# Replacements in a minibinder against a DMP19 domain protein

The target was DNA mimic protein DMP19 C-terminal domain-containing protein.

Target sequence: MNKLQEELQQLLPLDQFDSMSGEEVVGSVAMDLYRAEFATIRECGPELPQVLRDTILIIDLDTELSMSGITGFLENLSGRFLGETTEAMQRIGNDADAEILKNIQHMLSESGVTPEQLRENVNALSEQDVTTTLNTHGQQIHEVLQRVELEAGNLSMQSDNEEVFELLYQYVDTNKDRLKQELEHLLSNSI

Starting binder: MRRSRRDEEELVREAIEDLKEIIGELEEMLEDPDIDKKDRRAILRLIAKIRYVLQNHGNPKKFFKEAAKLRKDFRAIMKKRREKKR

In silico complex, binder last:
Amino acid sequence: MNKLQEELQQLLPLDQFDSMSGEEVVGSVAMDLYRAEFATIRECGPELPQVLRDTILIIDLDTELSMSGITGFLENLSGRFLGETTEAMQRIGNDADAEILKNIQHMLSESGVTPEQLRENVNALSEQDVTTTLNTHGQQIHEVLQRVELEAGNLSMQSDNEEVFELLYQYVDTNKDRLKQELEHLLSNSI
Amino acid sequence: MRRSRRDEEELVREAIEDLKEIIGELEEMLEDPDIDKKDRRAILRLIAKIRYVLQNHGNPKKFFKEAAKLRKDFRAIMKKRREKKR
């Protein structure tokens, strides 16, 4: 059993799965996602069942927005997942927030600002620096990020995340059998 | 007086243990079968944020700012819970 399989068994034990609601599945993921033993799950995209990946992306967006706003999300490793996160919002039925995230993608693209550039600028800081977006990225990128922050202020997730998580719970409920079957397949296939 | 690097490392360790203790208290609150859905979600969200910060504490100045915010969030949950008991 490889490391991803070991982490998946710990995060979502299949023997308990049938008795769990979508809310309980999401809650279990949210509870443990950032524990050190689940680092492989946080880094893997294409190997995960879609329902689980979407759950992780939405929890991660919520966590990052709460800690550091949209700028923090974009500056961190999570920023490379902006497109996937937009698609996850669409799949759970939150079209309004998905459109806002698409607008943010377009603002960045039109200005030539990439997640890789933002990460490079942050990585150039010493570990002891606490500084502003202006000092980190310069005037031109700072102005783009100001417009991005205004657009992100419209996200319903930032003002009231109850509706987003209700949609996520329903999405997981609706797809729970598929998620279980895909987890079973993944755990049995890797030798 | 300015703190030495060793004093700062000790303060970081103390803040880490404080945050772990807060996680334990939040987990106890989740055992309440009567907890409403909004409060349960807020508690799970705070546990996630604390664990996120505990994985990313290499910059002490950033860590102390984040820890202070998390303690404030915890106090808000505790205050709301006390008000419901009245």

All structures and binding effects here were computed, not measured.

## Trial 1: Y52G

Looked at Y52G. Predicted call: greatly reduced binding. In binder helix 2, the tyrosine had rested against target Y34, T63 and E64 and hydrogen-bonded to E64 and N76. Glycine only grazed Y34, probably leaving the site unfilled and the helix less stable.

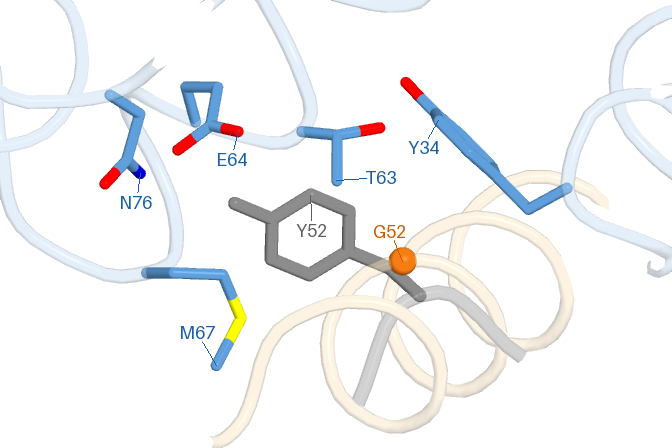
Y52G, with the old side chain gray, the new residue orange, and target Y34, T63, E64, M67 and N76 blue. These views use one predicted model apiece and draw its polar contacts as dashes; a bond that most other predictions lack is treated as absent in the text.

## Trial 2: R5P

On this prediction, R5P made binding no different. Neither residue at this early helix 1 position held a target contact, which may explain why a helix-breaking proline was tolerated.

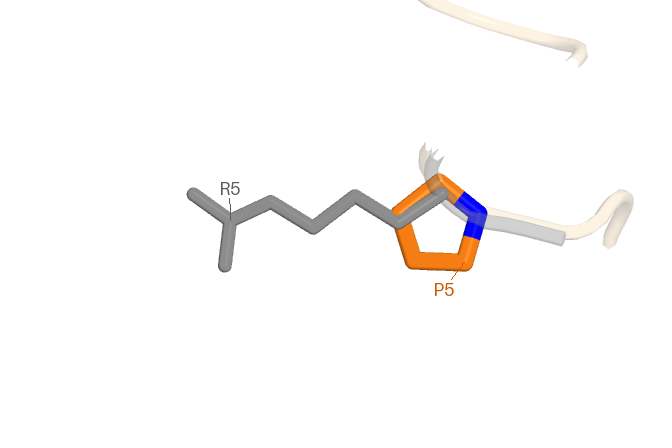
R5P, with no target residue near enough to draw.

## Trial 3: K49R

Introducing K49R gave no shift in predicted binding. The helix 2 lysine had hydrogen-bonded to target S66 and touched M67. Arginine lay against both without the hydrogen bond.

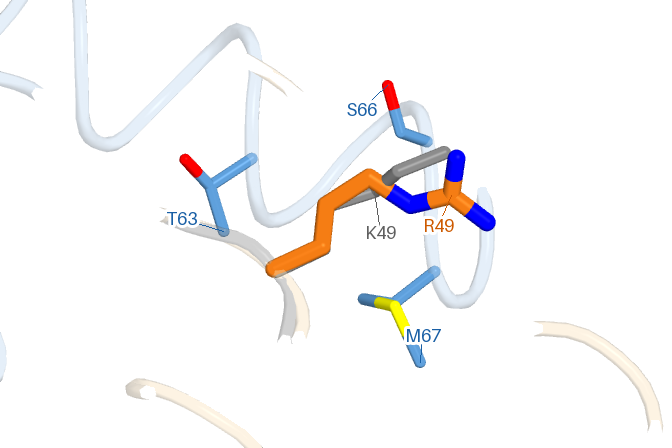
K49R beside target T63, S66 and M67.

## Trial 4: K49L

Looked at K49L. Predicted call: no real effect on binding. Leucine gave up the hydrogen bond but contacted target T63, S66 and M67, suggesting that this parent did not need a charge here.

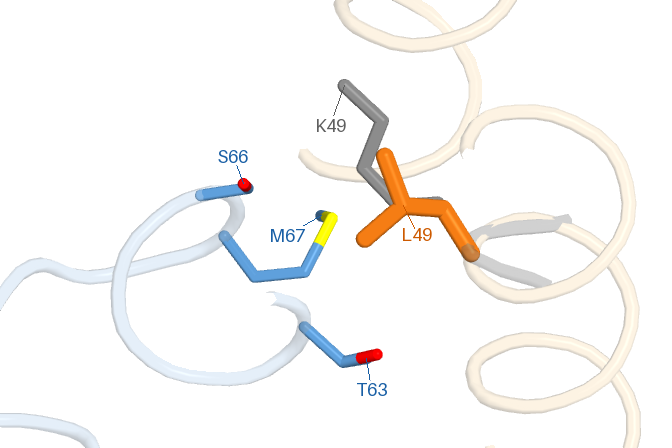
K49L beside target T63, S66 and M67.

## Trial 5: K37P/K61R/K69I

As modelled, K37P/K61R/K69I left binding about the same. Proline in helix 2 removed a salt bridge to target E23. In helix 3, R61 kept the contact with target V130, while I69 lost a hydrogen bond to the target's S66 backbone. Binder R41 picked up E23, perhaps compensating.

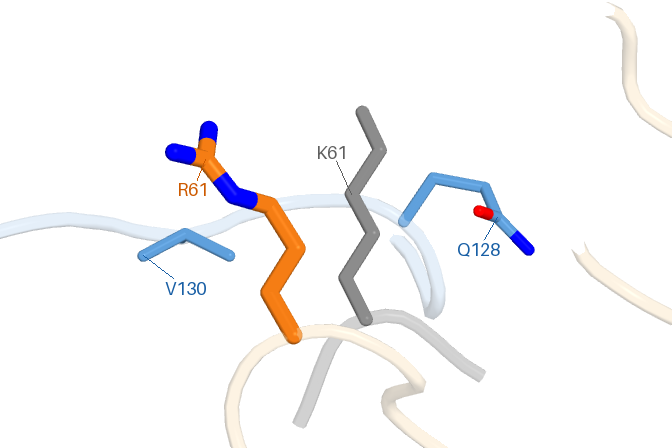
K61R with target Q128 and V130.

## Trial 6: V53L

Introducing V53L brought no shift in computed binding. Both hydrophobic side chains reached target M67 from helix 2, and the larger offered no evident advantage.

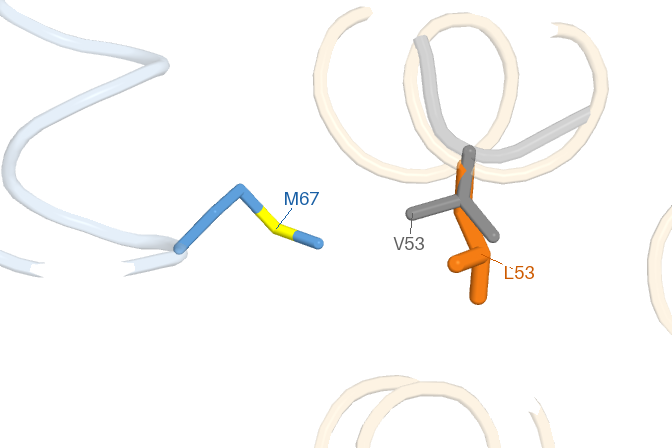
V53L next to target M67.

## Trial 7: K37R

Looked at K37R. Predicted call: enhanced binding. Lysine had paired only with target E23. Arginine formed salt bridges to both E23 and E166 and leaned on Y169, so its broad guanidinium group probably suited this acidic patch better. Binder K38 and R45 also gained salt bridges, to target D160 and E162 respectively. This design became the parent.

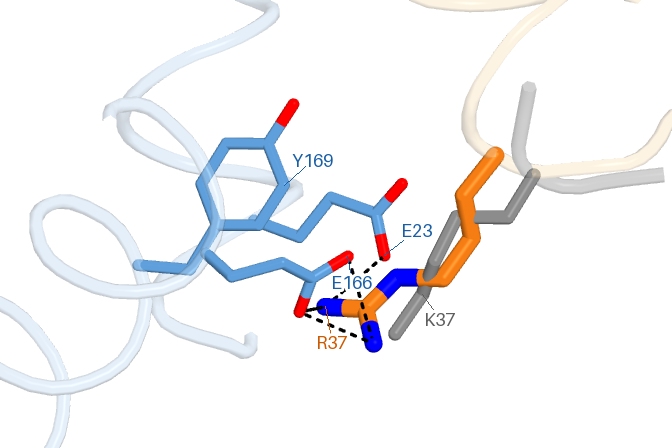
K37R with target E23, E166 and Y169.

## Trial 8: D73Q

On this prediction, D73Q made binding weaker. Neither residue at this helix 3 position had a lasting target contact, so there was no direct explanation. Elsewhere, binder R37 lost target Y169, and binder R41 traded target D62 for E162, E166 and Y169.

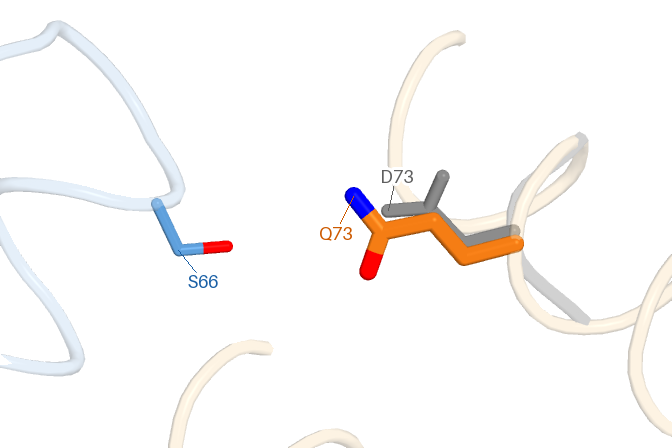
D73Q near target S66.

## Trial 9: L44I/K49R/E66Q

Introducing L44I/K49R/E66Q improved predicted binding. In helix 2, I44 kept target M31 and added G27, while R49 kept target S66 and M67 and added a salt bridge to D62. In helix 3, Q66 hydrogen-bonded to the backbone of target M67, where the parent's glutamate had held no contact. K49R alone had been neutral in an earlier parent, and no single replacement could be credited. All three were carried forward as the new parent.

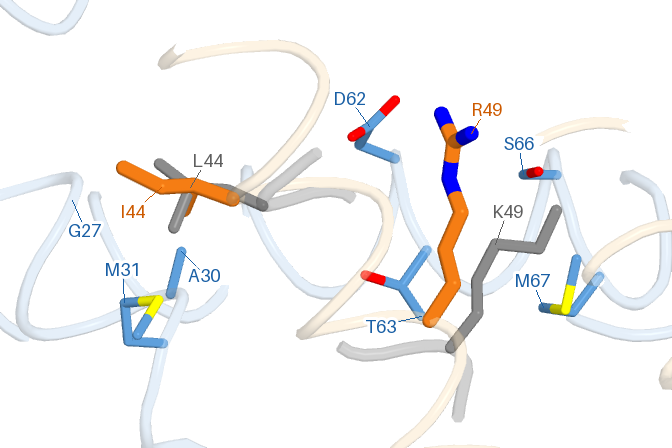
K49R and L44I with target G27, M31, D62, S66 and M67.

## Trial 10: A15T/N56R/R86Q

Looked at A15T/N56R/R86Q. Predicted call: binding essentially unchanged. Binder positions 15, in helix 1, and 86, at the chain's end, stayed out of the interface. Loop residue 56, previously unengaged, formed a salt bridge to target E64 without a net benefit.

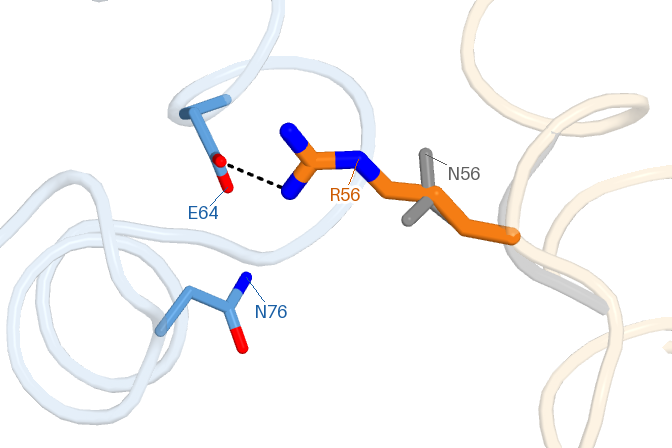
N56R with target E64 and N76.

## Trial 11: E8L/N56R/D73Q

As computed, E8L/N56R/D73Q made binding no different. None of the old residues had a stable target contact. Now L8 in helix 1 brushed target Q128, R56 paired with target E64, and Q73 hydrogen-bonded to target S66. The earlier cost of D73Q did not show, possibly because of the changed parent or the accompanying replacements.

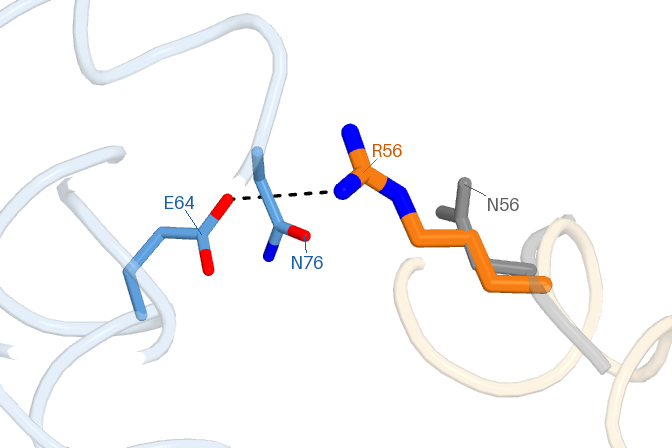
N56R beside target E64 and N76.

## Trial 12: R37N/R41M/R49Y

Introducing R37N/R41M/R49Y produced no shift in modelled binding. All three helix 2 positions lost their salt bridges. Instead, N37 hydrogen-bonded to target E23, M41 lay against target E23, G27 and Y169, and Y49 covered target D62, T63, S66 and M67, with hydrogen bonds to D62 and S66. These contacts may have offset the lost charge pairs.

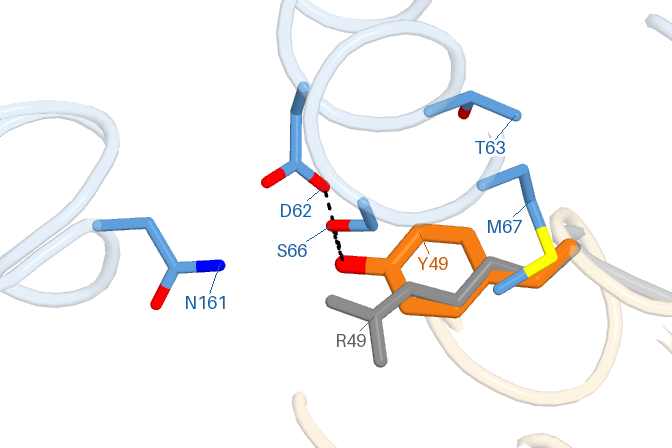
R49Y with target D62, T63, S66 and M67.

## Trial 13: R41Q/Y52G/K61Y

Looked at R41Q/Y52G/K61Y. Predicted call: reduced binding. Q41 lost the salt bridges to target E162 and E166 but hydrogen-bonded to E23 and Y169. Y61 left target V130 and only skimmed D129. G52 again gave up the tyrosine's packing and hydrogen bonds, making it the likeliest cause given trial 1.

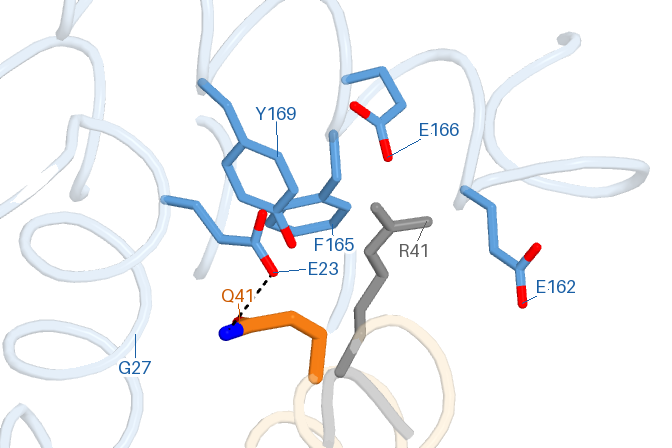
R41Q with target E23, E162, E166 and Y169.

## Trial 14: E8Y/R41A/Q55N

On this prediction, E8Y/R41A/Q55N left binding much as it was. Binder position 8 remained unengaged, and position 55 in helix 2 exchanged contact with target A36 for a hydrogen bond to the Y34 backbone. A41 lost the arginine's salt bridges and its hydrogen bond to target Y169. Binder R45 switched from target D62 to Y169, possibly softening the loss.

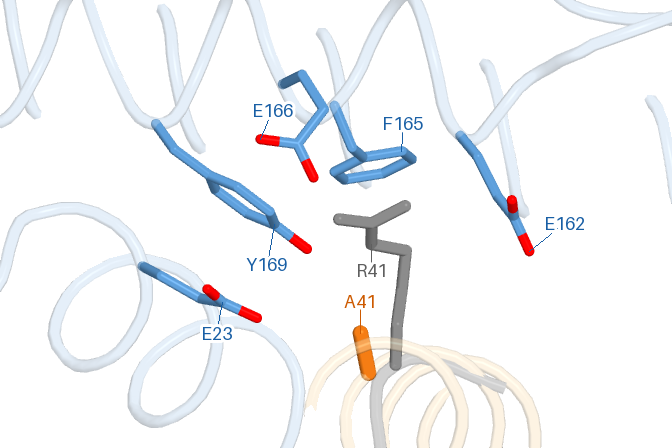
R41A with target E23, E162, F165, E166 and Y169.

## Trial 15: R41Q

Introducing R41Q alone gave no shift in expected binding. Glutamine dropped the salt bridges to target E162 and E166 and hydrogen-bonded to E23 and Y169, while binder R45 again moved to target Y169. The R41 salt bridges appeared dispensable.

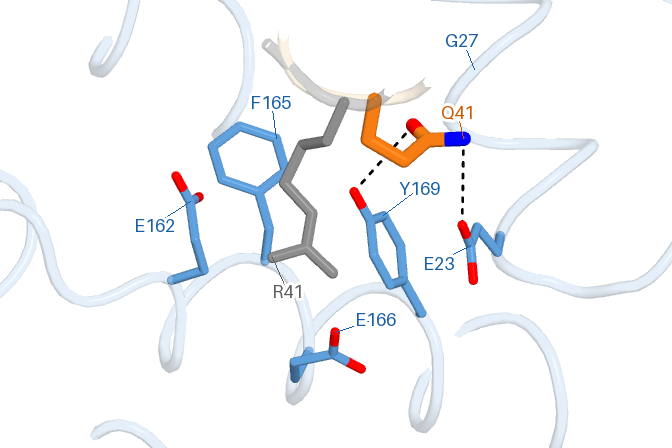
R41Q among target E23, G27, E162, F165, E166 and Y169.

## Trial 16: K61Y

Looked at K61Y. Predicted call: no real change in binding. Tyrosine sat against target V130, as lysine had. With R41Q and K61Y each neutral alone, the decline in trial 13 pointed more firmly to Y52G.

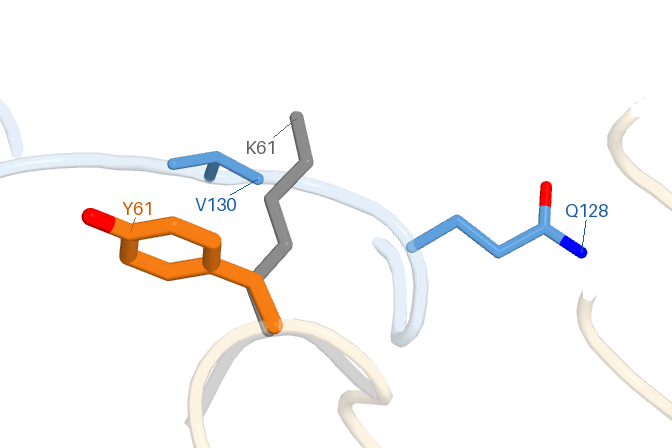
K61Y with target Q128 and V130.

## Trial 17: E8P/R45Q/Y52Q

As modelled, E8P/R45Q/Y52Q made binding weaker. P8 made no lasting target contact. Q45, in helix 2, lost the salt bridge to target D62 and most contact with F165. Q52 retained target Y34, T63 and the E64 hydrogen bond but lost M67 and N76. The missing aromatic ring plausibly mattered, though the replacements were not tested separately.

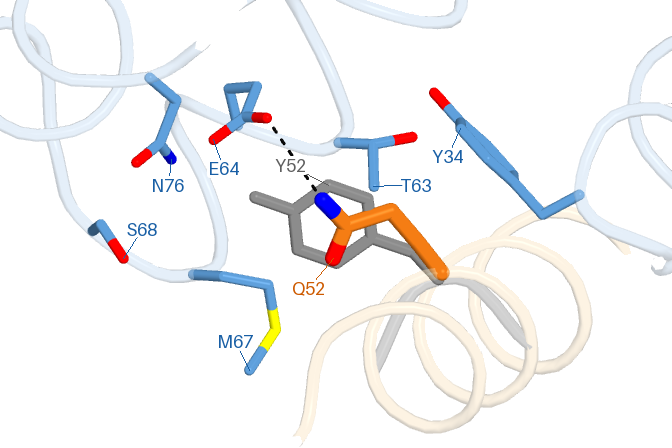
Y52Q with target Y34, T63, E64, M67 and N76.

## Trial 18: N56R

Introducing N56R alone brought no shift in predicted binding. Where asparagine had been unengaged, arginine only grazed target Y34 and E64. The salt bridge of trials 10 and 11 did not form, suggesting that it was marginal.

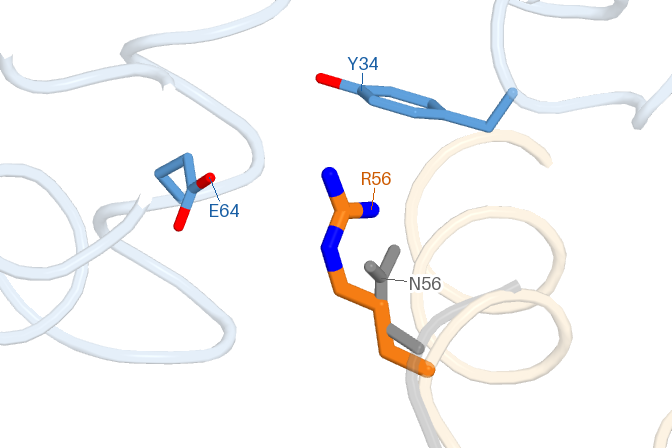
N56R near target Y34 and E64.

## The best design

The best design came from trial 9 and carried K37R/L44I/K49R/E66Q. It was predicted to bind far better than the starting binder, and its interface was modelled with confidence.

Final binder: MRRSRRDEEELVREAIEDLKEIIGELEEMLEDPDIDRKDRRAIIRLIARIRYVLQNHGNPKKFFKQAAKLRKDFRAIMKKRREKKR

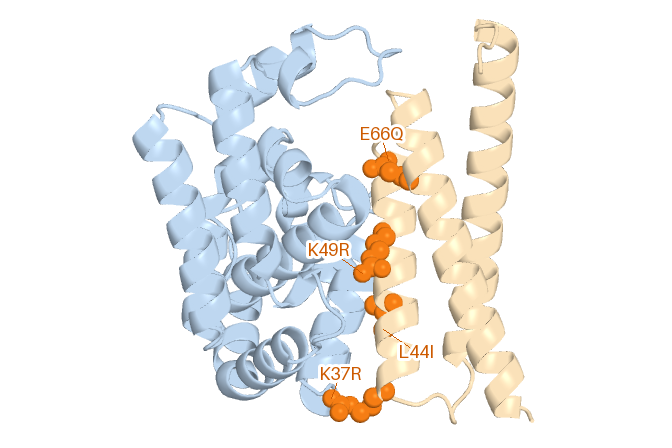
The final complex, with the target pale blue, the binder pale orange, and side chains that differ from the start as orange spheres.

## What this target wants from a binder

The predictions favored an interface carried by binder helix 2, most clearly by Y52. Its ring lay among target Y34, T63, E64 and M67, and it hydrogen-bonded to E64 and N76. Every design without this tyrosine was predicted to bind more weakly.

They also favored long, hydrogen-bond-donating side chains facing the target's acidic residues. Arginine outperformed lysine at binder position 37, reaching target E23 and E166, while binder R45 and R49 paired with target D62. Charge was not required everywhere: binder position 41 tolerated glutamine, and neutral residues at 37, 41 and 49 together did about as well as the arginines.

Hydrophobic side chains covered two target methionines, with binder L30, I44 and I47 on M31 and binder V53 and L70 on M67, though most were never varied. Binder I44, R49 and Q66 were favored as a set.

The predictions argued against shrinking binder Y52 to glycine, against E8P/R45Q/Y52Q as a combination, and against D73Q alone in the parent where it was tried. Designs with replacements at binder positions 5, 8, 56 or 61 showed no predicted gain, even when a new salt bridge appeared.